User: The target is an OsmC family protein from Campylobacterota: MTISLDYLGDNKFKAKTGEYAFLINANEITPVEYFAAGILGCTGIDIAAFAERDGYELRDYSVEGEIERRMEPPVKFESLHIIYRFSGRFDPVRARRYVLSSLESYCTTVNSIRDSVKISYSIIYNGETIVEKEEILSGCDTERPHLEDGFDGVCCRS

The starting design is a 93-residue minibinder: SKEELLKLKRKFDYFFIFYNQVMLYQPGNEKLLKEIKRKAKILFKEFYKFVEKNGIDTKKELGNVTLEEFMKMSDKELSDFMVKMMSILVKAQ

The two are predicted to dock like this:
């Protein structure tokens, strides 16, 4: 995968990826905001893909991120709280399962930052909070549970 | 106990993460499909040991499914059944 940016002046870049191009105008949406949107989009698409594979429809689906930035060098995200909102006709256990499957295994952007950024999540399913600001499993301060009988956690497999 | 419950719920979490990974990226991989069944068998036994030990009635939600019947389920049927098992564990908290 190759992505290139050509500077156009006035805080603008023409970004190219494969056959597609788009404008980055930092006077309107900063690169940091594009980065945040990329993280949320990466994990957000996973949940939609899992539901579609299982034959379920997600309704009123949105993903929101609350970000704390470290403003002293080195400047970075300190924490990211991801809020998933959707409705559906399936057990809340399945809703939580989709989110964890993205956050612990499949989301490239989350996996790329989890060692540096404290990641937590909330799930509002059918208007009810079924998970309220829990840390991702790989980011917990507690030891992972021992998995007897060869039950390796996905976190041990990259 | 609470510790046993949390440990079992975590095993279900890791199973579902593994299941979703296989079904999305490698749905035709026979070795991994067999591994799904192997993991599911372990969780079936641990689940029923836990609910028996703690006096939890599962008949209304799960019926009287035997291990042999469970292992003959399609991957989707098995996954759906395990969601019901996990739902019982969440309510037991």
């Amino acid at each position: 995968m190759t992505i290139s940016l050509d500077y156009l002046g006035d805080n603008k870049f023409k970004a190219k990826t494969g056959e597609y191009a788009f404008l980055i105008n930092a006077n309107e949406i900063t690169p940091v905001e594009y980065f945040a949107a990329g993280i949320l989009g990466c994990t957000g698409i996973d949940i939609a893909a899992f539901a579609e594979r299982d034959g379920y429809e997600l309704r009123d689906y949105s993903v929101e991120g609350e970000i704390e930035r470290r403003m002293e060098p080195p400047v970075k995200f300190e924490s990211l709280h991801i809020i998933y909102r959707f409705s559906g006709r399936f057990d809340p256990v399945r809703a939580r399962r989709y989110v964890l499957s993205s956050l612990e295994s499949y989301c490239t952007t989350v996996n790329s930052i989890r060692d540096s950024v404290k990641i937590s999540y909330s799930i509002i399913y059918n208007g009810e909070t079924i998970v309220e600001k829990e840390e991702i499993l790989s980011g917990c301060d507690t030891e992972r549970p021992h998995l007897e009988d060869g039950f390796d956690g996905v976190c041990c497999r990259s | 106990s609470k510790e046993e419950l949390l440990k079992l719920k975590r095993k279900f979490d890791y199973f579902f993460i593994f299941y979703n990974q296989v079904m999305l990226y490698q749905p035709g991989n026979e070795k991994l499909l067999k591994e799904i069944k192997r993991k599911a068998k372990i969780l079936f036994k641990e689940f029923y040991k836990f609910v028996e030990k703690n006096g939890i009635d599962t008949k209304k939600e799960l019926g009287n499914v035997t291990l042999e019947e469970f292992m003959k389920m399609s991957d989707k049927e098995l996954s759906d059944f395990m969601v019901k098992m996990m739902s019982i564990l969440v309510k037991a908290q």

Where does it sit on the target?

Advisor: All structures and binding outcomes here are computed, not measured. Binder helix 1 lies across target Phe50, Leu100, Ser101 and Tyr106, beside Arg53, Arg96 and Arg97. Binder helix 2 meets the target loop carrying Asp149 and Phe151, while helix 4 reaches target Asp91, Val93 and Arg94.

User: True or false: the Q21F, Y25L variant is predicted to bind less tightly than the starting design.

Advisor: False; predicted binding is roughly equal. In binder helix 1, Gln21 rests against target Tyr106 and shares a backbone hydrogen bond with it, whereas Phe21 only grazes target Ser105. Binder Leu25 keeps the contact Tyr25 makes with target Tyr106. New packing of binder Leu24 against target Tyr106, and binder Tyr14 against target Pro145, may offset the lost bond. The starting design stays.

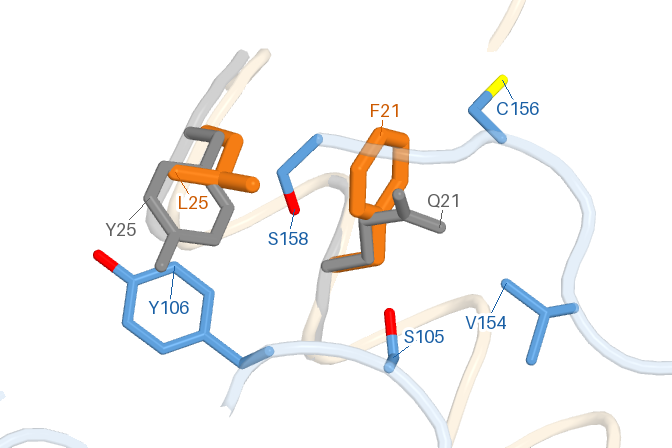
Q21F and Y25L, with old side chains in gray, new ones in orange, and target residues including Ser105 and Tyr106 in blue. In every panel, a dashed line is a polar contact in that particular model; the text follows the consensus of the predictions, so the two can differ.

User: Is the combination Y14L, I17S, Q21W and R38S harmful or helpful?

Advisor: Neither, apparently, in the prediction. In the starting design, binder Tyr14 touches target Gly153, binder Ile17 lies against target Leu100 and Glu104, and binder Gln21 meets target Tyr106. Binder Arg38, in helix 2, hydrogen-bonds to the backbone of target Asp149. The variant cannot be placed reliably, so contacts cannot explain the tie. These substitutions are not kept.

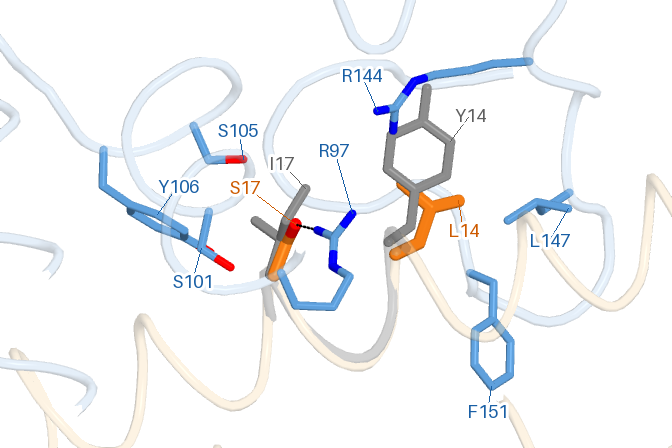
I17S and Y14L, with target residues including Ser101, Tyr106 and Phe151.

User: Does the N20D variant show enhanced predicted affinity over the starting design?

Advisor: Yes, predicted affinity is greatly enhanced. Binder Asn20, in helix 1, sits against target Phe50 and hydrogen-bonds to Arg53, Arg97 and Ser101. Aspartate is nearly the same size but negatively charged. It keeps the Phe50 contact and the Ser101 bond while forming salt bridges with both arginines. That pairing probably outweighs the nearby negative charge of target Asp54 and a lost backbone hydrogen bond with target Tyr106. This becomes the best design so far.

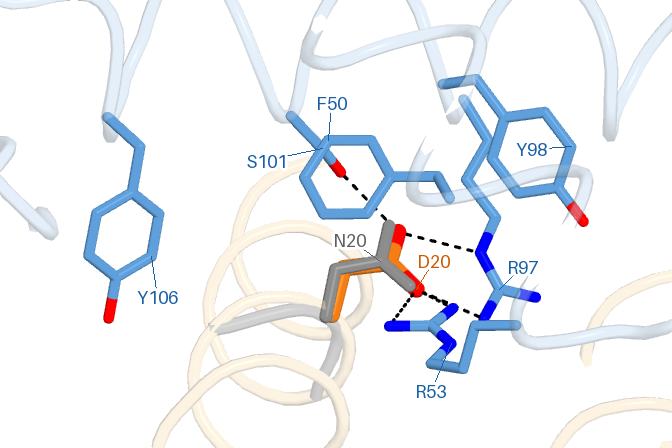
N20D, with target residues including Phe50, Arg53, Arg97 and Ser101.

User: Claim: adding R38K leaves predicted binding about equal to that of the best design so far. True or false?

Advisor: True, about equal as modelled. Binder Arg38, which in this design hydrogen-bonds to the backbone of target Gly150, gives way to a lysine that forms a salt bridge with target Glu148. One polar contact with the loop seems to stand in for another. Arg38 stays.

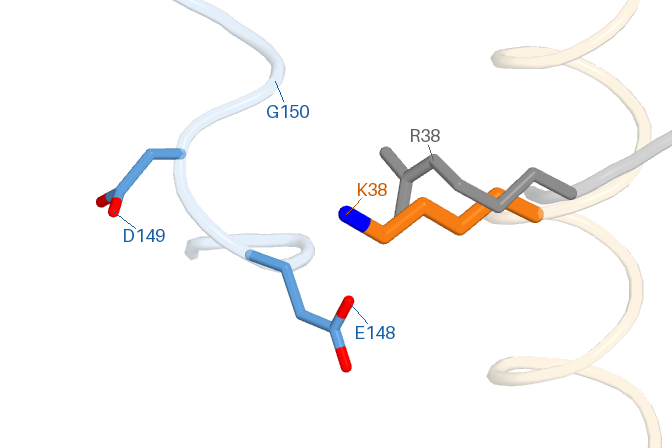
R38K, with target Glu148, Asp149 and Gly150.

User: True or false: the D20I, V90I variant is expected to bind less tightly than the best design so far.

Advisor: True, it is expected to bind far less tightly. No dependable pose emerges, but isoleucine cannot make the salt bridges that join binder Asp20 to target Arg53 and Arg97. Binder Val90, in helix 4, only brushes target Val93, so D20I is the likelier cause, though it is not tested alone. Both substitutions are dropped.

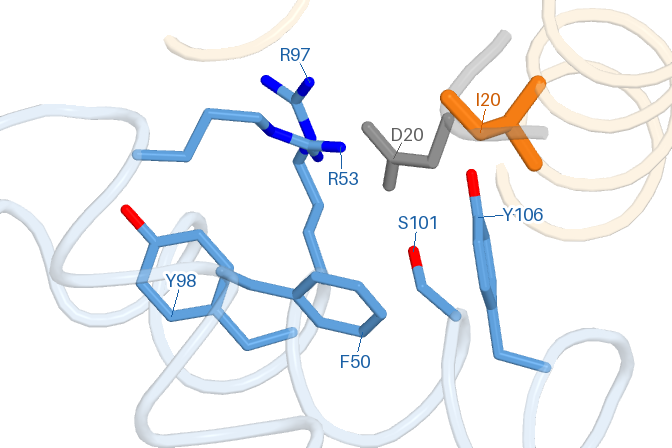
D20I, with target residues including Arg53, Arg97 and Ser101.

User: Are R10V, Y14K, Y19W and E35R together harmful or helpful?

Advisor: Harmful, apparently: predicted binding weakens. In binder helix 1, Val10 loses the contact Arg10 has with target Leu137, and Lys14 only skims target Phe151 and Asp152, where Tyr14 rests against target Gly153. Binder Trp19, like Tyr19, hardly reaches the target. Binder Arg35 gains a hydrogen bond to the backbone of target Glu148, but the binder shifts, and its Lys39 and Leu43 leave target Phe151. The lost packing may explain the decline, and none of these substitutions is kept.

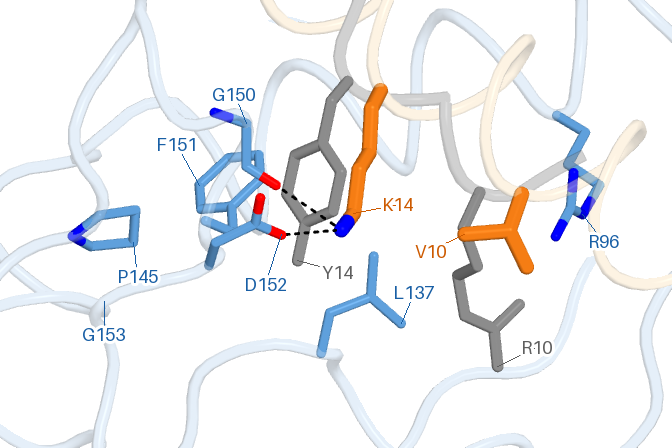
Y14K and R10V, with target residues including Arg96, Leu137, Phe151 and Gly153.

User: Does the F18A variant show enhanced computed affinity over the best design so far?

Advisor: No, computed affinity is comparable. Binder Phe18, in helix 1, has no consistent target contact in this design, so removing its ring probably costs little. Ala18 touches target Phe151, while binder Leu43 loses its contact there. Phe18 is retained.

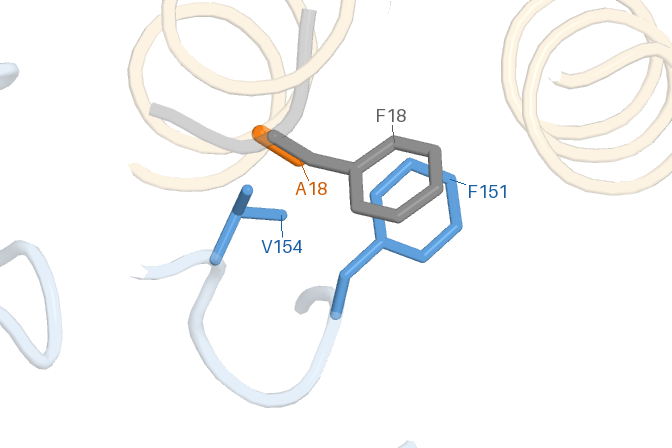
F18A, with target Phe151 and Val154.

User: Claim: the D13P, F16M, I42R, L43E variant and the best design so far are predicted to bind about equally. True or false?

Advisor: False; the variant is predicted to bind far worse. Binder Asp13 forms a salt bridge with target Arg96, binder Phe16 lies against target Arg97, and binder Ile42 and Leu43 contact target Phe151. The variant has no trustworthy pose to compare. Proline cannot make the salt bridge and may distort helix 1, while two charged side chains in helix 2 may suit the phenyl ring poorly. No single substitution can be blamed, and all are discarded.

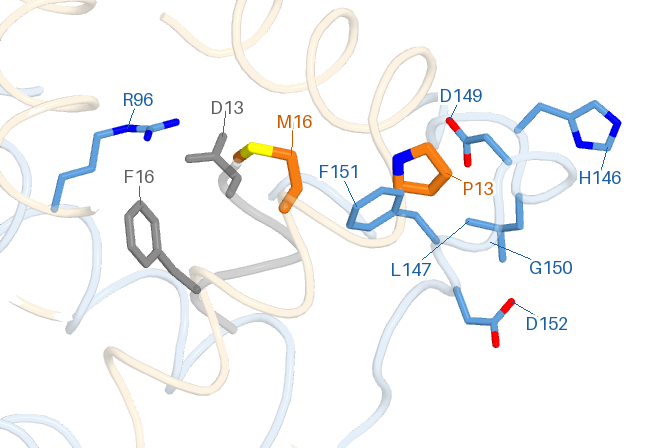
D13P and F16M, with the variant laid onto the earlier design's pose and target residues including Arg96 and Phe151.

User: True or false: the R10I, D20R, K39T, I42F variant is modelled to bind less tightly than the best design so far.

Advisor: True, its modelled binding is far weaker. The substitutions replace binder Arg10, which touches target Leu137, and binder Lys39 and Ile42, which touch target Phe151. They also put a positive charge where binder Asp20 pairs with target Arg53 and Arg97. Repulsion there is a plausible cause, but with several changes and no reliable placement it remains an inference. The variant is set aside.

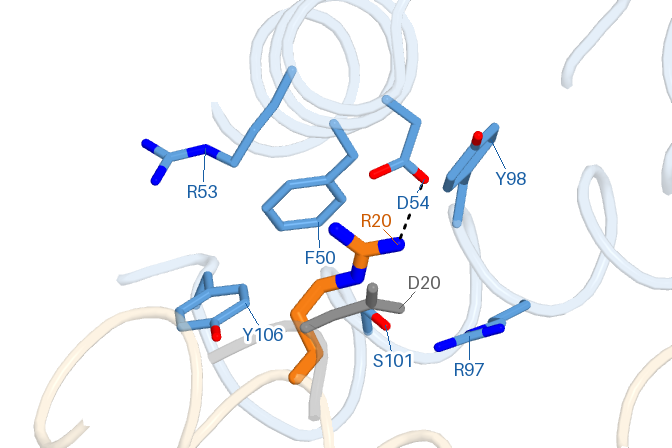
D20R, with target residues including Arg53, Asp54 and Arg97.

User: Is the pair F16H and Q21K harmful or helpful?

Advisor: Helpful, apparently: predicted binding improves. In the best design so far, binder Gln21 only grazes the target. Lys21 forms a salt bridge with target Asp46 and lies against target Tyr106, which suits a long hydrocarbon chain with a positive tip. Binder His16 keeps the packing against target Arg97 and adds a backbone hydrogen bond with target Ser101. Nearby, binder Ile17 reaches Ser101 too, while binder Leu24 touches target Asp46 and binder Tyr25 hydrogen-bonds to it. The gain belongs to the pair, and both are carried forward.

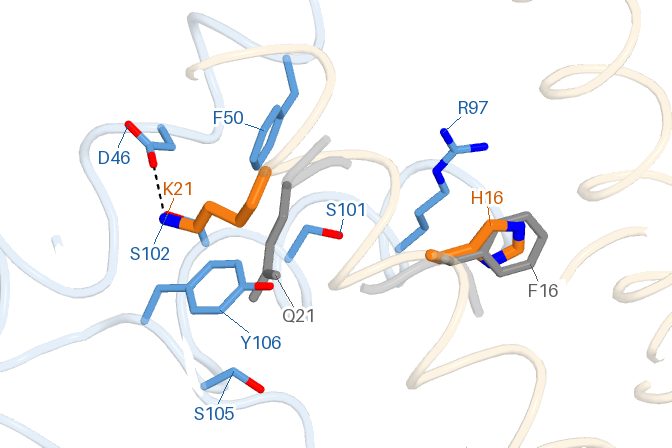
Q21K and F16H, with target residues including Asp46, Arg97, Ser101 and Tyr106.

User: Does the M23L variant show enhanced predicted affinity over this new design?

Advisor: No, predicted affinity is diminished. Binder Met23 and Leu23 both rest against target Arg53, but elsewhere on helix 1, Lys21 and Leu24 lose hold of target Asp46, and Asp13 leaves target Leu137. Branched leucine may seat the helix differently from flexible methionine. Met23 stays.

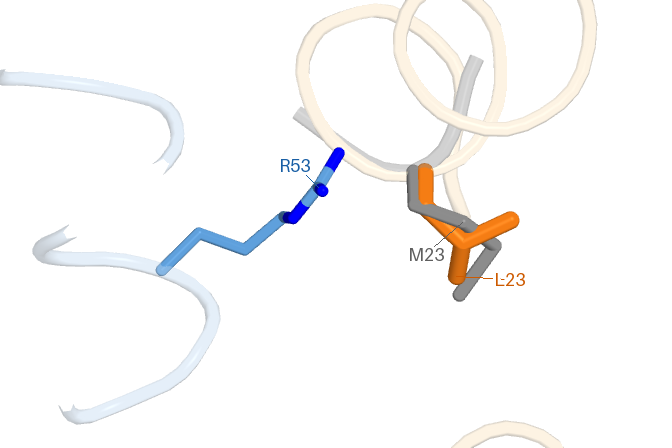
M23L, with target Arg53.

User: Claim: the H16F, Q26A, K37R, L78M variant and the best design so far are expected to bind about equally. True or false?

Advisor: False; the variant is expected to bind better. The restored binder Phe16 makes the same contacts as His16, with target Arg97 and Ser101. Binder positions 26 in a loop, 37 in helix 2 and 78 in helix 4 have no lasting target contact before or after. Binder Lys76 now touches target Asp54, and binder Glu46 no longer sits near the like charge of target Asp149, but the contacts do not clearly explain the gain. All four substitutions are kept. Since histidine proves dispensable, Lys21 looks the likelier source of the earlier improvement.

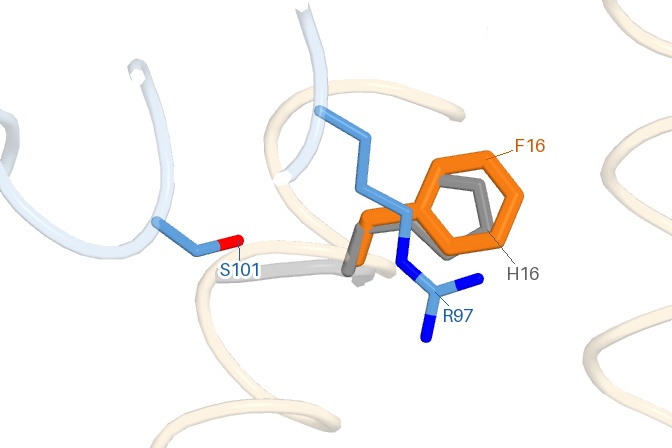
H16F, with target Arg97 and Ser101.

User: True or false: the K21Y, E46L, S79D, V83D variant is predicted to bind less tightly than the best design so far.

Advisor: True, it is predicted to bind less tightly. Binder Tyr21 still touches target Tyr106 but cannot form the salt bridge with target Asp46, and binder Phe16 and Ile17 lose their contacts with target Ser101. Binder position 46 has no stable contact either way. In helix 4, Ser79 hydrogen-bonds to target Arg97 and Val83 touches target Val93; the aspartates replacing them each form salt bridges with target Arg94 and Arg97, although binder Asp79 lies near target Asp54. The new bridges apparently fail to make up for the losses, and the variant is dropped.

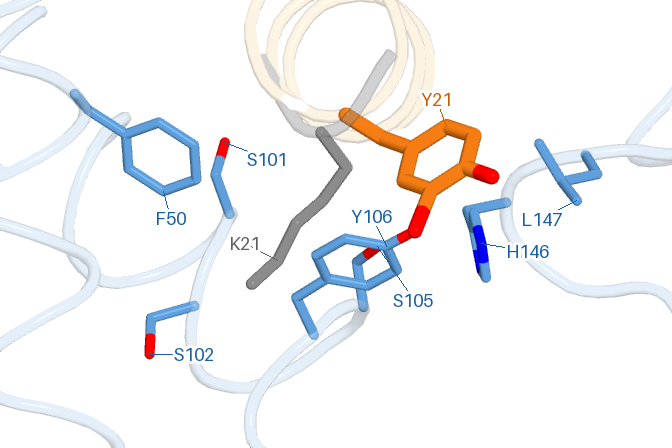
K21Y, with target residues including Phe50, Tyr106 and His146.

User: Is L24I harmful or helpful?

Advisor: Harmful, apparently, and the predicted loss is large. Binder Leu24, in helix 1, fits against target Asp46, Ala49 and Phe50, whereas Ile24 meets Phe50 and Tyr106. Binder Phe16 loses its backbone hydrogen bond with target Ser101, and binder Ile17 leaves target Ser101 and Tyr106. Isoleucine branches closer to the backbone, which may stop the helix from settling in the same way. Leu24 stays.

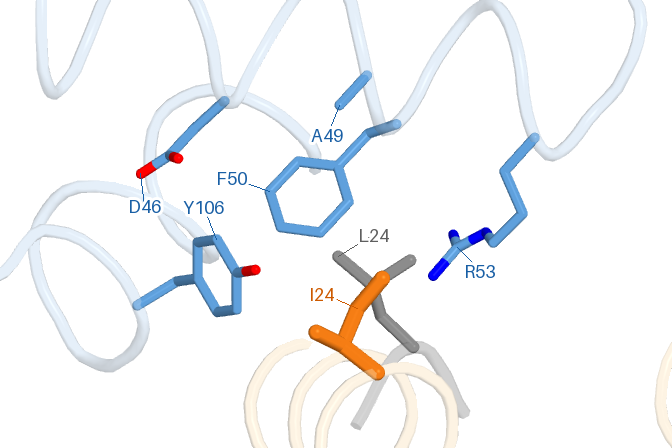
L24I, with target residues including Asp46, Ala49, Phe50 and Tyr106.

User: Does the K21F variant show enhanced computed affinity over the best design so far?

Advisor: No, computed affinity is diminished. Binder Phe21 keeps contact with target Tyr106 but gives up the lysine's salt bridge with target Asp46 and its packing against target Phe50. Binder Phe16 and Ile17 again lose target Ser101. This lone substitution suggests that lysine offers something a ring cannot, which would also fit the earlier ties, where rings replace a glutamine that has no salt bridge to lose. Lys21 stays.

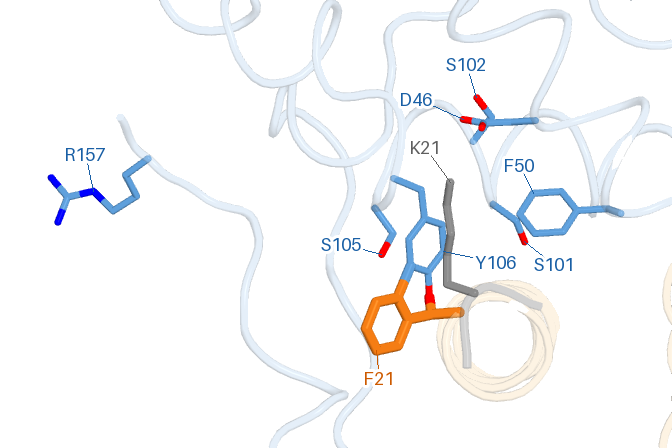
K21F, with target residues including Asp46, Phe50 and Tyr106.

User: Which design is best overall?

Advisor: It carries N20D, Q21K, Q26A, K37R and L78M, has a confidently modelled interface, and is predicted to bind far better than the start. Its sequence is: SKEELLKLKRKFDYFFIFYDKVMLYAPGNEKLLKEIRRKAKILFKEFYKFVEKNGIDTKKELGNVTLEEFMKMSDKEMSDFMVKMMSILVKAQ

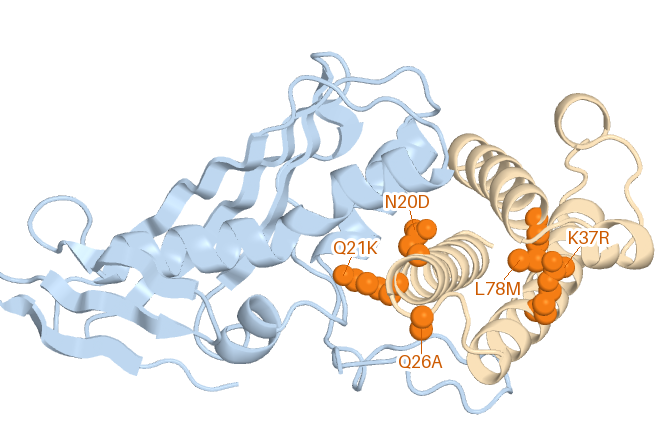
The whole final complex, with the target in pale blue, the binder in pale orange, and side chains that differ from the start as orange spheres.

User: What does this target want from a binder?

Advisor: The predictions favor a helix 1 that matches the target's charges. The clearest case is a small acidic side chain at binder position 20, between target Arg53 and Arg97, followed by lysine at binder position 21 to reach target Asp46. Shape matters beside them: binder Leu24 against target Ala49 and Phe50, and binder Met23 against target Arg53, each outperform a close chemical relative.

The best model also pairs binder Asp13 with target Arg96 and binder Asp80 with target Arg94, and lays hydrophobic binder Phe16 and Ile17 along target Arg97 and Leu100, though no variant isolates these contacts. Binder positions 18 and 38 appear more tolerant.

The predictions disfavor isoleucine at binder position 24, leucine at 23 and aromatic rings in place of Lys21. On the weaker evidence of combined substitutions, they also argue against hydrophobic or positive side chains at 20, proline within helix 1, and charges at 42 and 43.